User: The target is colicin D from Snodgrassella.

Target sequence: MGNAGKGTSANSLAGELTGITQKQLDKKFKHAADFGITTTKKNPETFGQYETAIKNHMGDSATKPQGTYGFVKDSKVFFNSSTNNAVVLDSSGNFVTGFKLTPGTAQYDNYMKNGVLR

Starting binder sequence: SALRRLLRTIEKLEKEHPLHAENVRYYRNQVRRYIRAGGKGAAQKRFIRNIAHNVLFLISEHDIDDDRFTDALREILREVQ

Predicted complex (target, then binder):
Amino acid sequence: MGNAGKGTSANSLAGELTGITQKQLDKKFKHAADFGITTTKKNPETFGQYETAIKNHMGDSATKPQGTYGFVKDSKVFFNSSTNNAVVLDSSGNFVTGFKLTPGTAQYDNYMKNGVLR
Amino acid sequence: SALRRLLRTIEKLEKEHPLHAENVRYYRNQVRRYIRAGGKGAAQKRFIRNIAHNVLFLISEHDIDDDRFTDALREILREVQ
Repeated sequence: MGNAGKGTSANSLAGELTGITQKQLDKKFKHAADFGITTTKKNPETFGQYETAIKNHMGDSATKPQGTYGFVKDSKVFFNSSTNNAVVLDSSGNFVTGFKLTPGTAQYDNYMKNGVLR
Repeated sequence: SALRRLLRTIEKLEKEHPLHAENVRYYRNQVRRYIRAGGKGAAQKRFIRNIAHNVLFLISEHDIDDDRFTDALREILREVQ
């Protein structure tokens, strides 16, 4: 019989994310709506929802490593072409920021052309 | 002009927020290069909007709590719509 449910994607990027602090969730909560968090209230429950959404982004099969973040040296960008969301990790794998890129903006166009998100 | 005010705003941001000067200088250099190239018209307005949005994003992502710069950039954006 087959090994249904044992096949896992070797390309999952969940392991690249090594840390998310509440301080960083608070600082970047202004982007939480891009990840489906529809409230502006900041509390442990909504921080947990945001953290879960960031983890889900990293584990999504459409998320791929693509380029660097121009404001943080040695950073990595993990971009999902289905949502247009990006998550940025520092060189140690800690969550830096995340937000949705909008096609037609200079930010999106420069990132797609030059591989550096600013 | 809006282009010259954009440059002055970015130069002041670079000087007064030295922890972020390297990131700000990236945009200052682009504006200086654009001024030397003499861009005009709709292309100039598009350039100004793009840089102003980029610098506002930089300010937001680094939590630079200084309304002088965000106010100046938003005023420039209103002018070049």

Expert: All structures and binding effects here are model predictions, so experiments might show something different.

User: In the first round, does S60W improve binding to the target?

Expert: No, a large regression is predicted. The binder's S60, on helix 3, hydrogen-bonds to target K30. Tryptophan keeps the backbone bond and leans on target K30 and H31, but loses the side-chain bond. Binder F57 also leaves target F71, and binder E61 stops resting against H31, suggesting that the bulky ring displaces its neighbours.

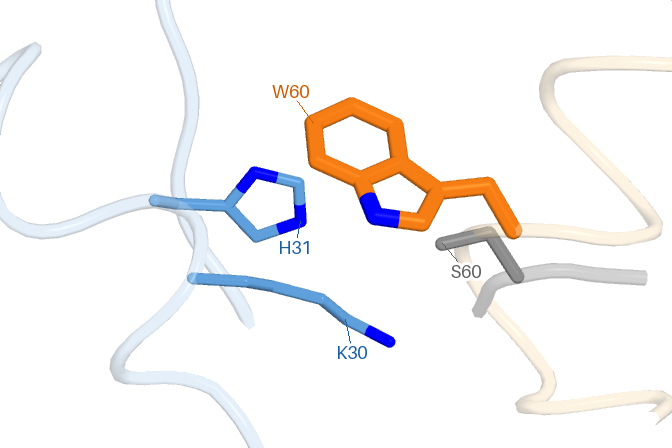
S60W beside target K30 and H31, with the old side chain gray, the new one orange and target residues blue. The close-ups each come from a single predicted structure, whose polar contacts are dashed; the text goes by what most predictions agree on, which may be fewer bonds.

User: Does Y27E disrupt association with the target?

Expert: Yes, severely, in the prediction. Binder Y27, on helix 2, lies against target R118. Glutamate could in principle pair with arginine, but the variant cannot be placed reliably, so the tyrosine ring may matter more than an opposite charge.

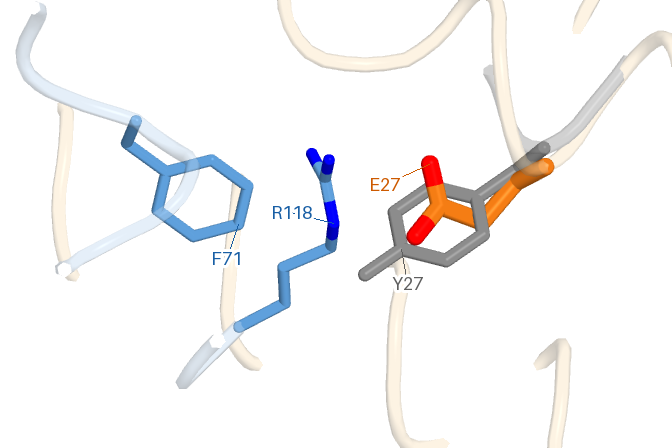
Y27E laid onto the parent's pose, near target F71 and R118.

User: Up, down or flat: how does N50D affect binding?

Expert: Up, as modelled, and this variant becomes the parent. Asparagine and aspartate both touch target A106 from helix 3. The substitution adds a negative charge with little change in shape, but the contacts don't explain the gain.

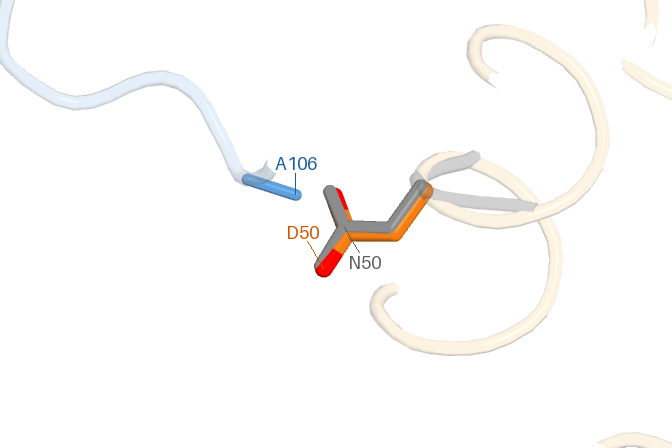
N50D beside target A106.

User: Is H62F an improvement?

Expert: No, predicted binding is about the same, so the parent keeps H62. Either ring sits against target F71 from helix 3, which suggests that histidine's polar nitrogens are dispensable here.

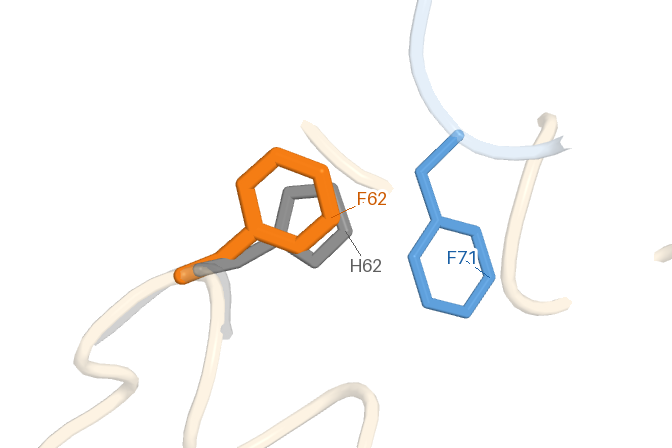
H62F beside target F71.

User: Does Y26F disrupt association?

Expert: No, computed association is essentially unaffected, and Y26 stays. In the current parent, this helix 2 tyrosine both touches and hydrogen-bonds to target R118. Phenylalanine retains only the ring contact, so the hydroxyl seems to add little.

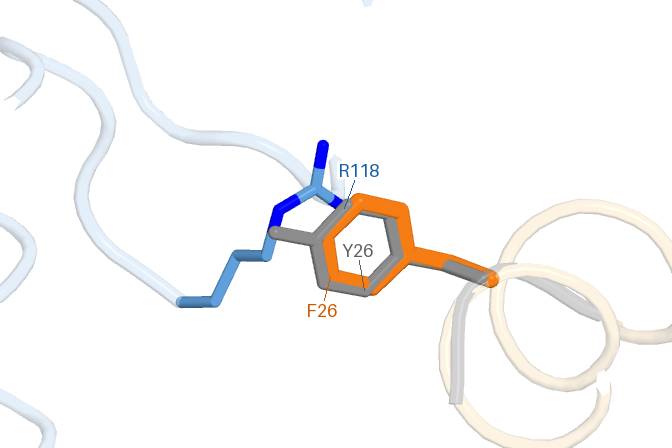
Y26F beside target R118.

User: Does E61Y send binding up, down or neither?

Expert: Far down, by prediction. The binder's E61, on helix 3, makes a salt bridge and a backbone hydrogen bond with target K28, hydrogen-bonds to target H31, Y69 and T97, and rests against H31. Tyrosine yields no dependable binding arrangement, probably because a large neutral ring cannot replace a carboxylate in this polar network.

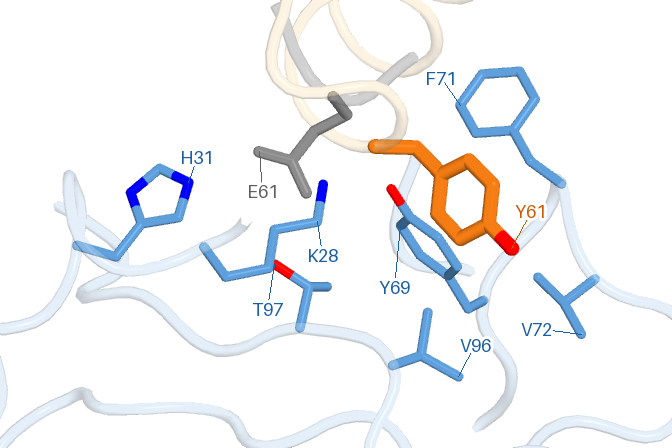
E61Y among target K28, H31, Y69 and T97.

User: Does Y27H represent an improvement?

Expert: No, the models show a steep regression. Where tyrosine meets target R118, histidine makes no lasting contact with the target, and binder Y26 loses its hydrogen bond to R118. The smaller, more polar ring apparently cannot supply the same surface.

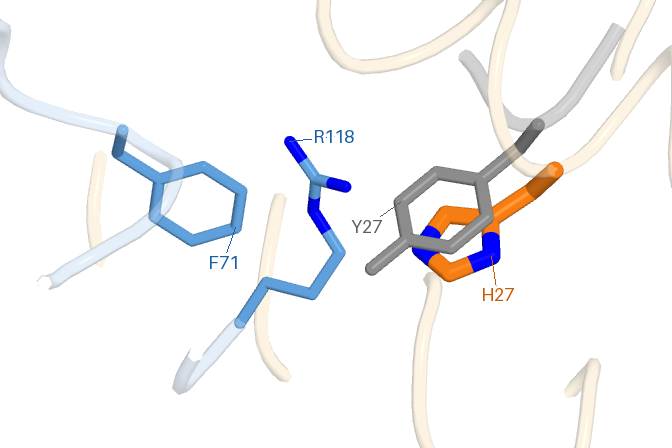
Y27H near target F71 and R118.

User: Is association disrupted by F57W?

Expert: Yes, predicted association is much weaker. Binder F57, on helix 3, nestles against target F71, F99 and R118. Tryptophan keeps F99 but trades the others for target H31, while binder E61 loses its hydrogen bond to target Y69. The larger ring seems to fit only by shifting.

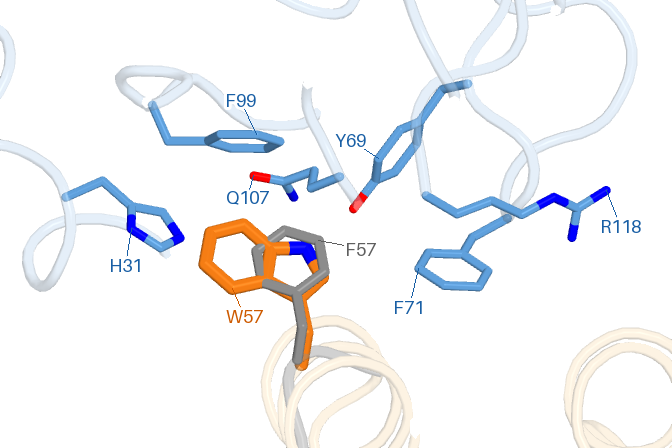
F57W among target H31, Y69, F71, F99 and R118.

User: Up, down or flat for H62G?

Expert: Sharply down, in the models. Glycine gives up histidine's contact with target F71, and the bond from binder Y26 to target R118 disappears too. Since phenylalanine is tolerated, a ring probably helps cover F71, though glycine may also loosen the helix.

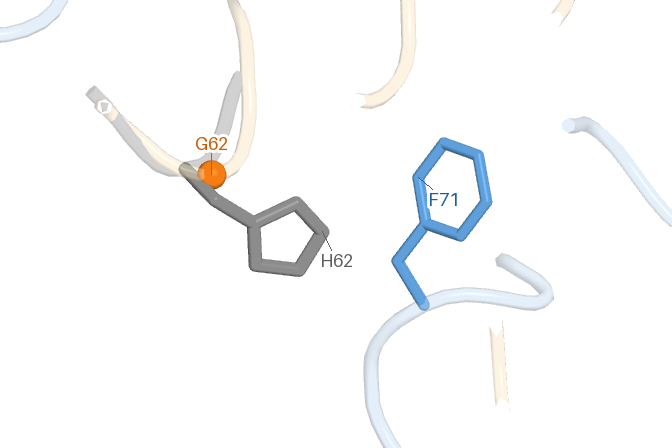
H62G beside target F71.

User: Does Y27K improve binding?

Expert: No, it is expected to bind far worse. Lysine only grazes target R118, where tyrosine lies against it, and a new hydrogen bond from binder N54 to the R118 backbone does not compensate. Like charges may repel, but the missing tyrosine ring is what all the substitutions so far at this position share.

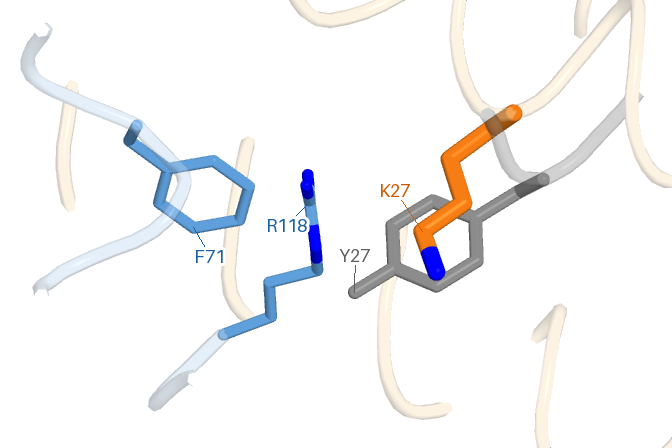
Y27K near target F71 and R118.

User: Does L58F disrupt association?

Expert: Yes, the predicted disruption is large. Leucine and phenylalanine both reach target F71 from helix 3. However, binder F57 loses F71, and target R118 loses both its contact with binder Y27 and its hydrogen bond with binder Y26. The extra bulk plausibly pushes these neighbours out of place.

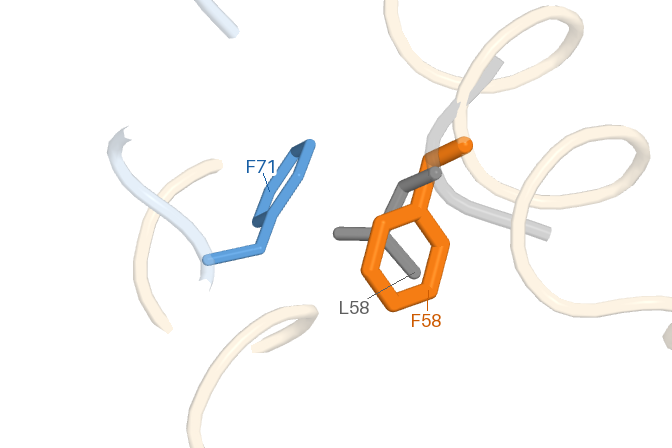
L58F beside target F71.

User: Which way does binding move with E61D: up, down or flat?

Expert: Down by a wide margin, as computed. Aspartate keeps the charge, yet the complex has no well-defined arrangement. Being one carbon shorter, it probably cannot span glutamate's partners, target K28, H31, Y69 and T97.

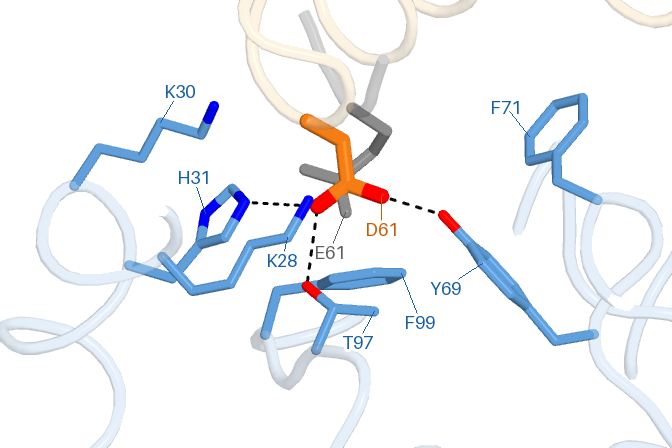
E61D among target K28, H31, Y69 and T97.

User: Is the E61W variant an improvement?

Expert: No, a major regression is predicted, and its position on the target is uncertain. Tryptophan is bulky and uncharged, so it cannot reproduce the salt bridge to target K28 and is unlikely to satisfy the surrounding polar groups.

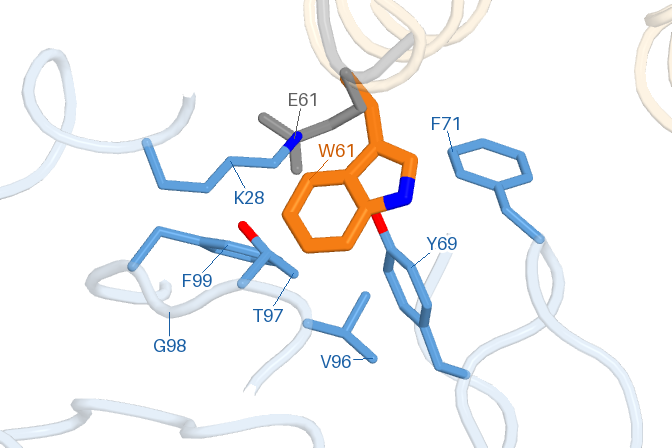
E61W laid onto the parent's pose, near target K28, Y69 and T97.

User: Does D50M disrupt association?

Expert: Yes, modelled association suffers greatly. Methionine touches target A106 just as aspartate does, so the contacts offer no explanation. Taken with the asparagine result, this hints that the site prefers a short polar side chain, ideally an acidic one.

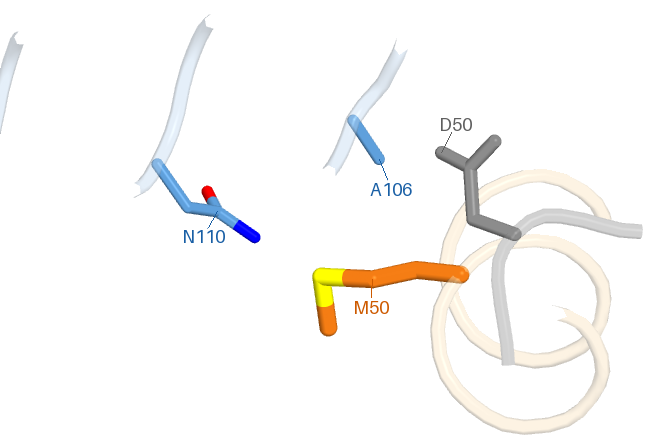
D50M near target A106 and N110.

User: Up, down or flat: what does N54L do?

Expert: Predicted binding goes up, and the variant becomes the parent. Binder N54, on helix 3, only brushes target A106 and Q107, whereas leucine settles against Q107. Closer nonpolar contact and leucine's preference for helices may both help. Binder Y26 loses its hydrogen bond to target R118, again suggesting that this bond is expendable.

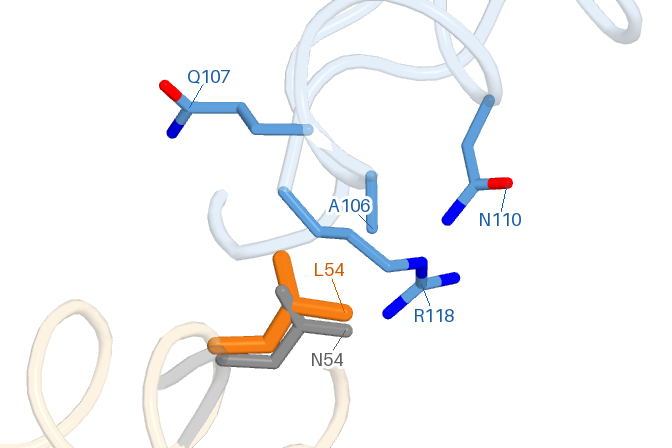
N54L among target A106, Q107, N110 and R118.

User: Does E61V improve on that parent?

Expert: No, predicted binding is far poorer, with no trustworthy placement on the target. Valine is short, branched and nonpolar, offering neither glutamate's charge for target K28 nor its hydrogen bonds to target H31, Y69 and T97.

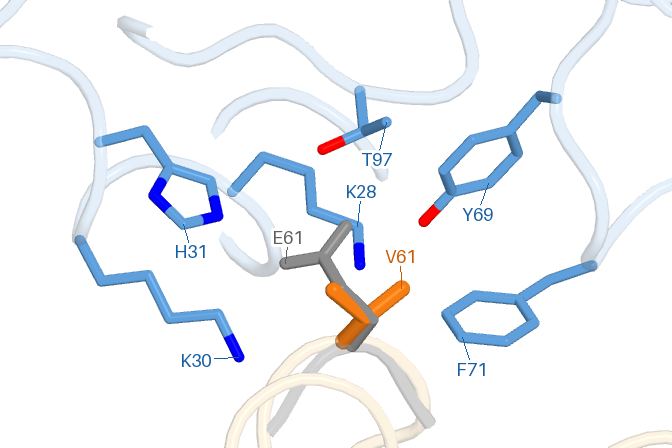
E61V laid onto the parent's pose, near target K28, H31, Y69 and T97.

User: Which design is best overall?

Expert: The one carrying N50D and N54L. It is predicted to bind far better than the starting design, with a confidently modelled interface.

Final binder sequence: SALRRLLRTIEKLEKEHPLHAENVRYYRNQVRRYIRAGGKGAAQKRFIRDIAHLVLFLISEHDIDDDRFTDALREILREVQ

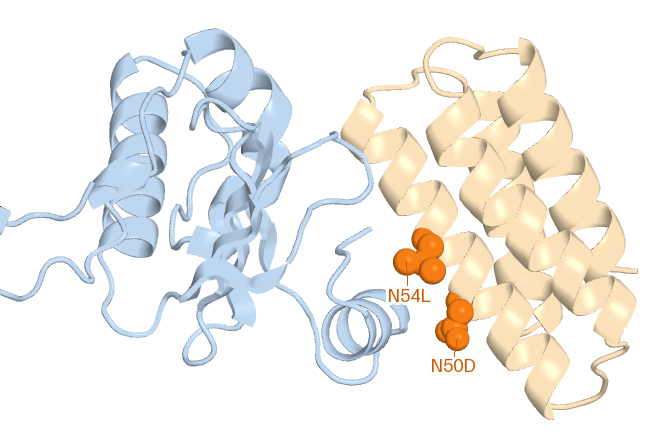
The whole final complex, with the target pale blue, the binder pale orange and the side chains changed from the start as orange spheres.

User: What does this target want from a binder?

Expert: The predictions favor glutamate at binder position 61, with both the charge and the reach to engage target K28, H31, Y69 and T97. Beside it, they favor the small, hydrogen-bonding S60 at target K30. Binder D63, on a loop, also forms a salt bridge with K30, though it is not varied.

Around target F71, F99 and R118, they favor closely fitted rings and nonpolar side chains: the binder's Y27, F57 and L58, with tyrosine or phenylalanine at 26 and histidine or phenylalanine at 62. Binder N23 also touches F71 but is untested. The predicted gains come from aspartate at 50, against target A106, and leucine at 54, against target Q107.

The models argue against shorter, aromatic or nonpolar replacements for E61, extra bulk at 57, 58 or 60, charged residues or histidine at 27, glycine at 62 and methionine at 50.